Redesigning a minibinder for a phage head-tail connector protein

The target is the phage gp6-like head-tail connector protein from Thermoactinomycetaceae.

Target sequence: MEELVNVVTLEEAKHHLRVEINEDDTYIESLIQVASQQAGTYTRRPWSYYGANVPLPIKQAILLIIGHLYENRESGTIPLQAEYLLQPYKLWLL

Starting binder sequence: SSNLSFKELAEALELFFDYAEELLKEYGTEEYKKEAVKMRKAIRKMIEENPDDEEVIEIIKDQIDQIMFYAKKVGKVDPKKEKLYKEVMS

Computed backbone of the complex, before any changes:
């Protein structure tokens, strides 16, 4: 089952994090998956809804979540700015 | 094809949020009512900051589509809103 799409590439995540070495690549890839799942849970939309073209604000929200998780291992919630970016895309009248 | 301007789409969205508010007063949960306030505020801000943006146009259409889906679900489709919906989506 491939519900999680790799919306943010490893290179994009490393650029956002300002990480130039490869030692954390596997960890950063895991954060991409977690952050993407958190964003999808917030919007309540399957990734297939966007097809190949995920909106840039959603990608930016995922990057903010990745950065937050990379710096804060104990975080249980997504950053407020990521929520603000995701809000317009939320499926709310189900 | 749709010939509605960005301004006309934004105005249509305001009418649809008013309609959603009416439906939620009668059929909605407190959670839906709170979410409507948040959503309306967020999209107004997006519209104000990004006029004529193609992504914002798609968000406007998506919101109108969700509101019409809800109206159909609760069985209270307003014919004037249905006509406007067709103009938005054309």

Every structure and outcome here reflects a computed prediction of the interface, not a laboratory measurement.

1. The Q66Y variant is predicted to leave this binder far less able to bind the target. In the starting design, our first parent, Gln66 on helix 3 rests against the target's Leu91 and Leu93 and hydrogen-bonds to the backbone of Trp92 and Leu93. With tyrosine there, no reliable bound arrangement emerges. The bulky ring probably cannot reproduce the bonds that the slender amide makes.

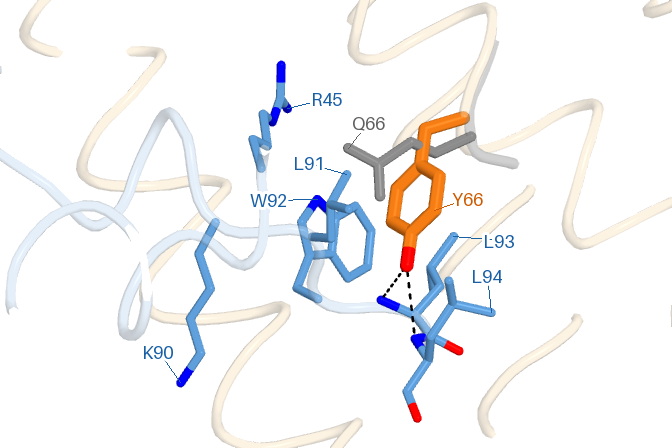
Q66Y near target Leu91, Trp92 and Leu93, with the old side chain in gray, the new one in orange and target residues in blue. In every panel, a dashed line is a polar contact in that particular model; the text follows the consensus of the predictions, so the two can differ.

2. Relative to the parent, E35N/K38E/Q66Y seems to strongly disfavor complex formation in the prediction. On binder helix 2, Glu35 forms a salt bridge with target Lys90, hydrogen-bonds to Gln87 and touches Trp92, while binder Lys38 leans on Gln87. The variant cannot be placed with confidence. Since Q66Y is so damaging alone, this says little about the other two swaps.

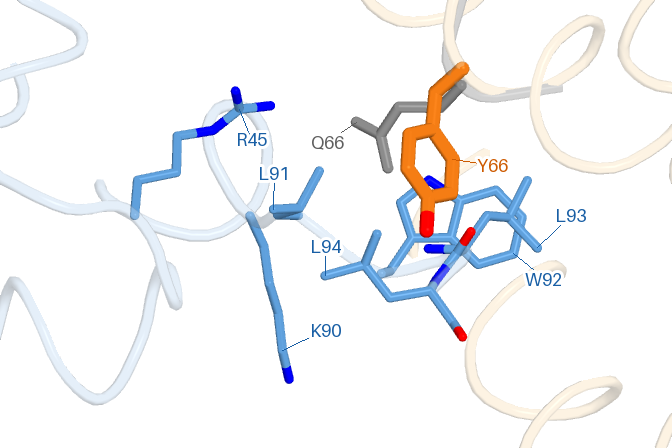
Q66Y overlaid on the parent's pose, beside target Leu91, Trp92 and Leu93.

3. For E35K/D62H, the computed binding result is a large loss relative to the parent. Both swaps remove an acid from a salt bridge: binder Glu35 pairs with target Lys90, and binder Asp62, on helix 3, with target Arg45. Lysine reverses the charge and histidine is mostly neutral, which may explain why no convincing complex forms, though the two effects cannot be separated.

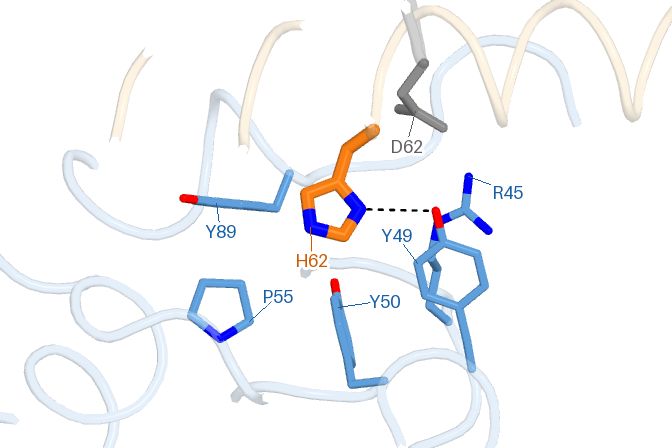
D62H with target Arg45, Tyr49 and Tyr89.

4. What F17Q/E31F/I59V does to predicted binding is reduce it sharply. In the parent, Phe17 on helix 1 only grazes target Trp92, Glu31 on helix 2 has no lasting target contact, and Ile59 on helix 3 sits against target Tyr89. The variant's placement is uncertain. Valine offers less nonpolar surface, and a polar residue at 17 might unsettle the binder's own packing, but neither idea is tested alone.

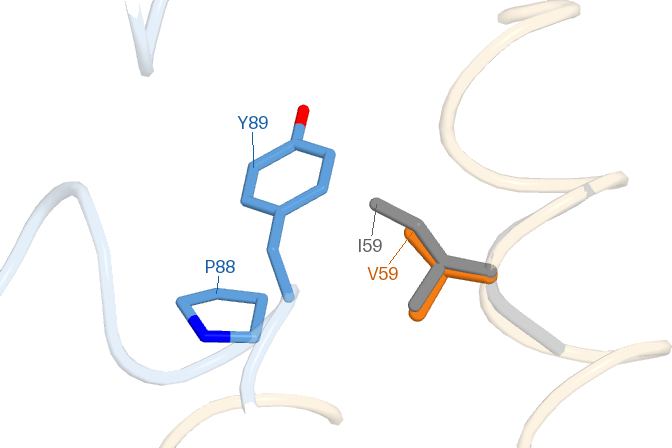
I59V overlaid on the parent's pose, next to target Pro88 and Tyr89.

5. The F17W/Q63E variant is expected to be much less able to bind than the parent. Binder Gln63, on helix 3, hydrogen-bonds to target Trp92, the same residue that Phe17 brushes. No dependable pose is found after the swaps. A larger ring could crowd this spot, and a negative charge could be costly to bury beside it.

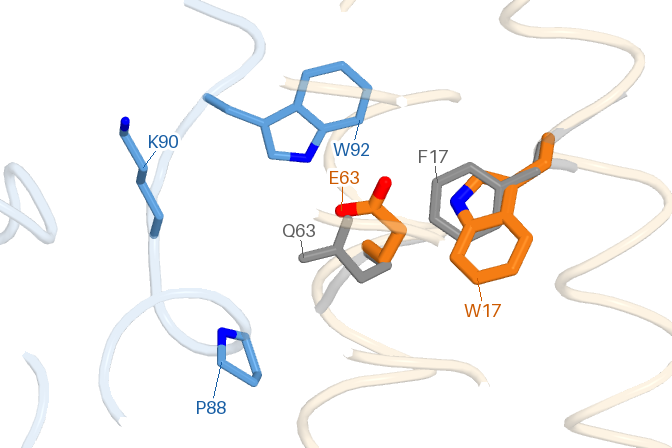
Q63E and F17W around target Pro88, Lys90 and Trp92.

6. Compared with the parent, M39T/M46L is predicted to favor complex formation. On binder helix 2, Met39 lies against target Gln87, Lys90 and Trp92. Threonine gives up Lys90, keeps Trp92 and adds a hydrogen bond to Gln87. Further along, binder Leu46 retains target Pro88 but loses Tyr89. Elsewhere, binder Phe17 and Ala42 settle against target Trp92 and Tyr84 respectively, while binder Gln66 and Ile67 let go of Leu93. The new hydrogen bond is a plausible contributor, although the swaps come together. This variant becomes the parent.

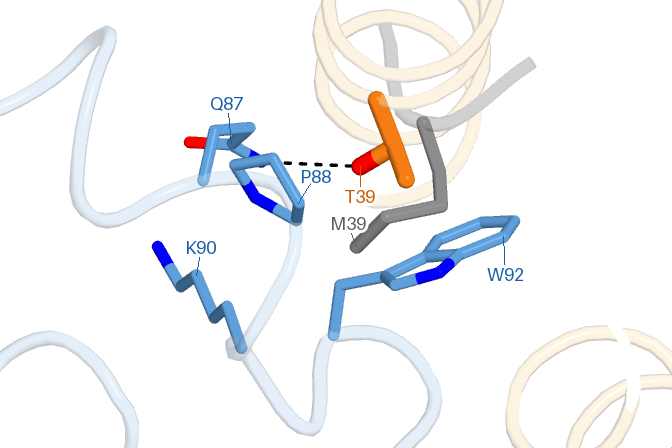
M39T among target Gln87, Pro88, Lys90 and Trp92.

7. Modelled binding for K38Q/T39V shows a large loss against the new parent. Binder Lys38 and Thr39 both meet target Gln87 in the parent, whereas the variant finds no trustworthy fit. Valine is close to threonine in shape but lacks its hydroxyl, so losing the hydrogen bond to Gln87 may matter. The removal of Lys38 could contribute too.

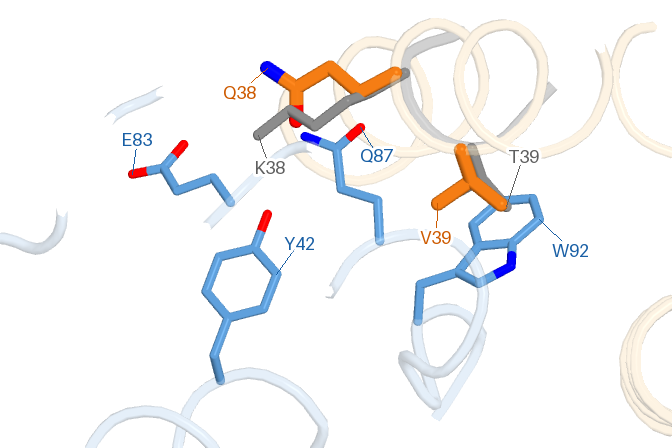
T39V and K38Q with target Glu83, Gln87 and Trp92.

8. What A36L does to predicted binding is improve it. Binder Ala36, on helix 2, already touches target Trp92, and leucine keeps that contact with a larger nonpolar side chain that probably covers the ring more fully. Binder Gln66 and Lys73 gain hydrogen bonds to the backbone of target Leu93 and Leu94 respectively. The improvement comes even though binder Phe17 slips off Trp92 and binder Lys38 now lies near the like charge of target Lys90. A36L is carried forward.

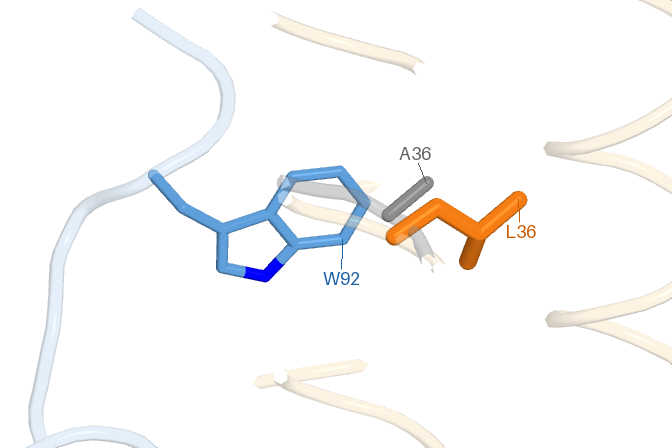
A36L beside target Trp92.

9. The K41R variant is predicted to leave the binder about as able to bind as before. Binder Lys41, on helix 2, lies against target Tyr84, and arginine does the same. Both are long and positively charged, so they appear interchangeable beside this ring. The parent keeps its lysine.

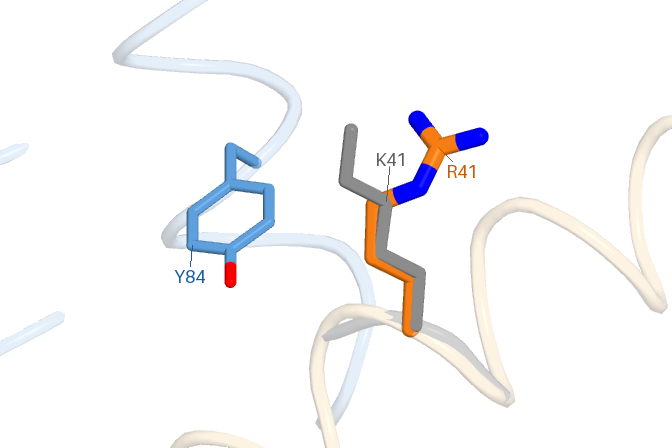
K41R beside target Tyr84.

10. Relative to the parent, L36Y/Q63F/K73W is computed to disfavor complex formation heavily. Binder Leu36 covers target Trp92, Gln63 hydrogen-bonds to Trp92 and the backbone of target Pro88, and Lys73 on helix 3 bonds to the backbone of target Leu94. With aromatic rings at all three positions, no credible complex emerges. Crowding and lost polar contacts are both reasonable suspects.

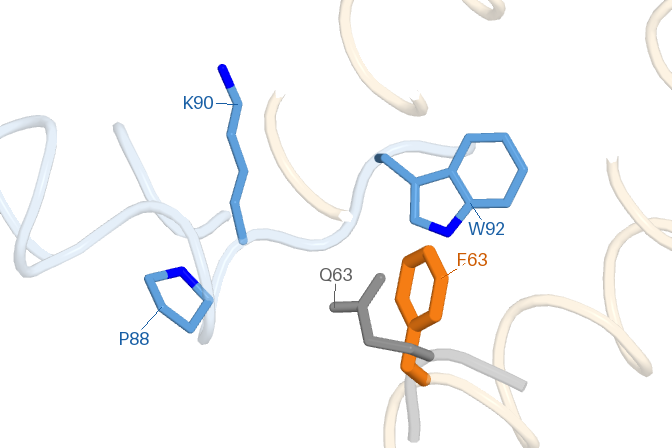
Q63F with target Pro88, Lys90 and Trp92.

11. For A42F/K76E, the predicted binding result is a large loss. Binder Ala42, on helix 2, nestles among target Tyr84, Gln87 and Pro88, and phenylalanine keeps only the first two. Binder position 76, in a loop, has no stable target contact either way. Binder Lys45 leaves Tyr84 and Gln63 loses its bond to Pro88, suggesting that the ring displaces its neighbors. Binder Lys38 trades its closeness to target Lys90 for a salt bridge with Glu83, but that does not rescue the variant.

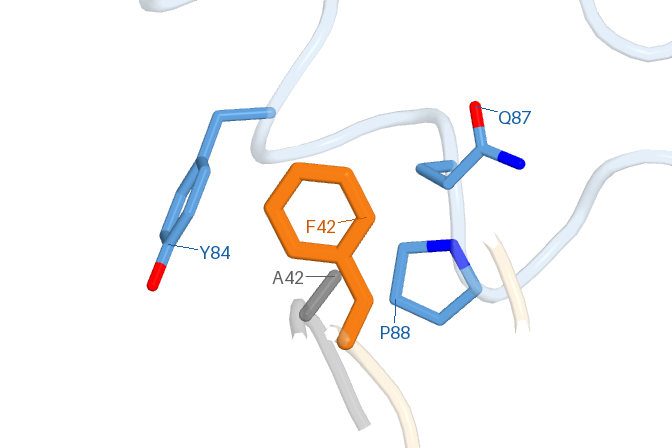
A42F among target Tyr84, Gln87 and Pro88.

12. What Q63D does to modelled binding is reduce it. At binder position 63, aspartate keeps the hydrogen bond to target Trp92 but loses the one to the Pro88 backbone, while binder Ile67 gains contact with Trp92. Unlike an amide, a carboxylate cannot donate a hydrogen bond, and its charge may be unwelcome in these largely nonpolar surroundings.

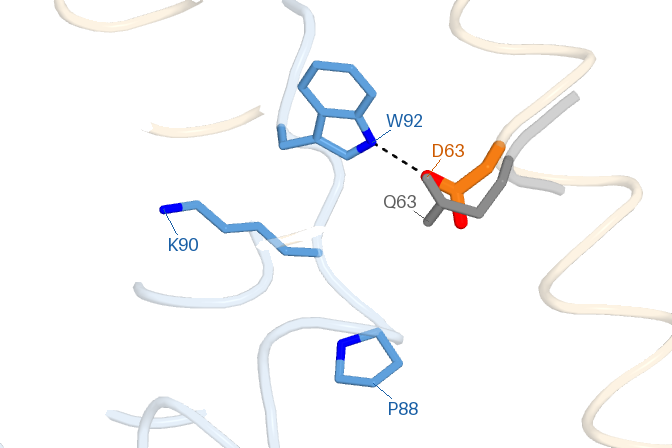
Q63D with target Pro88, Lys90 and Trp92.

13. The L24E/A42G variant is expected to leave the binder far less able to bind. Binder Leu24, on helix 1, only skims target Trp92 and Leu93, while Ala42 fits against target Tyr84, Gln87 and Pro88. The variant has no well-defined bound position. Glycine removes the contacting methyl group and tends to loosen helices, and glutamate puts charge at a nonpolar position, so either could be responsible.

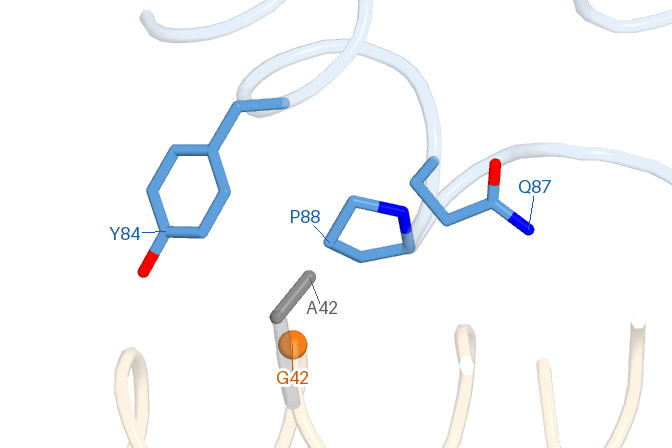
A42G among target Tyr84, Gln87 and Pro88.

14. Relative to the parent, L46M/E54P/Q63N seems to favor complex formation in the prediction. Restored binder Met46 reaches target Tyr89 as well as Pro88. Binder position 54, in helix 3, makes no persistent target contact before or after, so contacts cannot explain any effect of the proline. Binder Asn63 keeps the bond to Trp92 and loses the one to Pro88, and Ile67 gains contact with Trp92, just as with Q63D. That hints that a neutral amide suits position 63 better than an acid, but no swap is isolated. All three pass into the new parent.

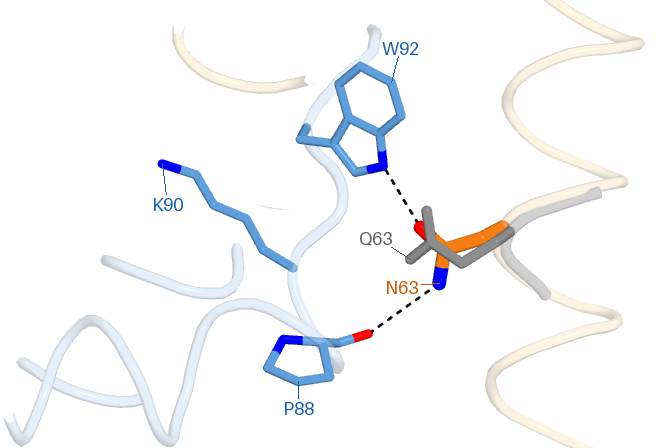
Q63N with target Pro88, Lys90 and Trp92.

15. Computed binding for Y70L comes out as a loss relative to the parent. Binder Tyr70, on helix 3, rests on target Leu93, and so does leucine. The contacts do not account for the difference, though the broader ring may cover Leu93 better.

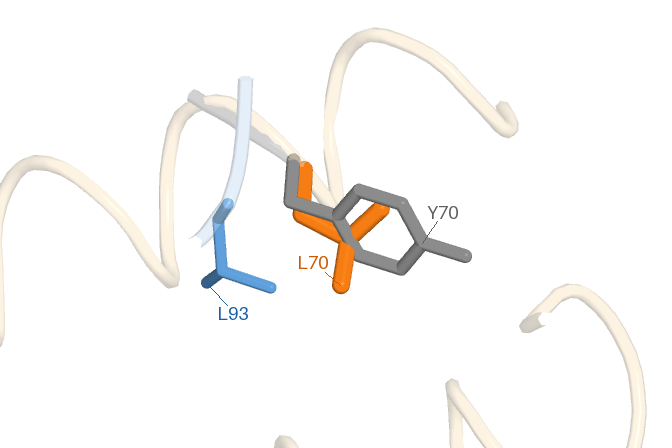
Y70L beside target Leu93.

16. What E31R/E35K/D62G does to predicted binding is reduce it greatly. Binder Glu31 has no regular partner on the target, but Glu35 and Asp62 form the salt bridges to target Lys90 and Arg45. The variant cannot be positioned reliably. As in variant 3, both acids are removed and positive charge is added, which probably turns attraction into repulsion near Lys90.

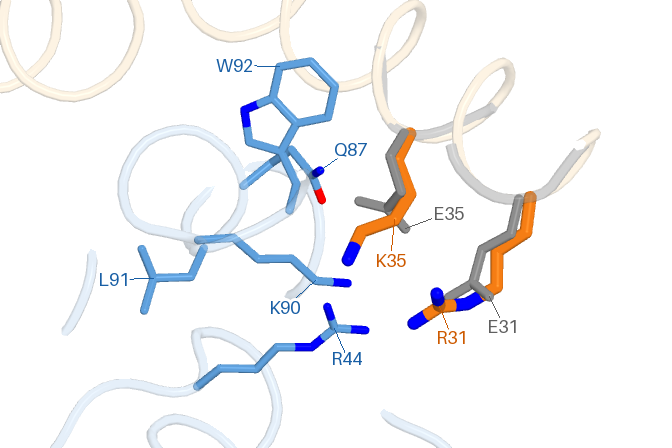
E35K and E31R overlaid on the parent's pose, with target Arg44, Gln87, Lys90 and Trp92.

The best design overall is variant 14. It differs from the start by A36L/M39T/E54P/Q63N and is predicted to bind far better, with a confidently modelled interface.

Final binder sequence: SSNLSFKELAEALELFFDYAEELLKEYGTEEYKKELVKTRKAIRKMIEENPDDPEVIEIIKDNIDQIMFYAKKVGKVDPKKEKLYKEVMS

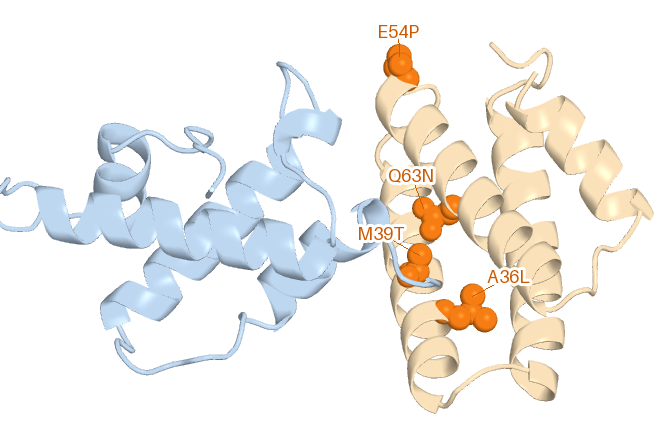
The whole final complex, with the target in pale blue, the binder in pale orange and side chains that differ from the start as orange spheres.

The predictions favor a binder whose helices 2 and 3 hold the target's C-terminal stretch, from Tyr84 to Leu94, with Trp92 as the centerpiece. Around that tryptophan they favor aliphatic packing from binder Leu36 and Ile67, a neutral amide at 63, and threonine at 39, which also bonds to target Gln87. Of the retained swaps, only A36L shows its benefit alone.

Along the target's tail, the favored design uses Gln66 and Tyr32 to hydrogen-bond to the backbone, and tyrosine in preference to leucine at 70 to cover target Leu93. Binder Met46 and Ile59 supply nonpolar surface for target Pro88 and Tyr89. Beside target Tyr84, a small alanine appears to suit binder position 42, while 41 accepts lysine or arginine. Acids at binder positions 35 and 62 complement target Lys90 and Arg45.

The clearest swaps to avoid are tyrosine at 66 and, less severely, aspartate at 63 and leucine at 70. On the weaker evidence of combined swaps, the predictions also disfavor removing the salt-bridging acids, losing the hydroxyl at 39, placing aromatic rings at 36 and 63, and replacing Ala42 with phenylalanine or glycine.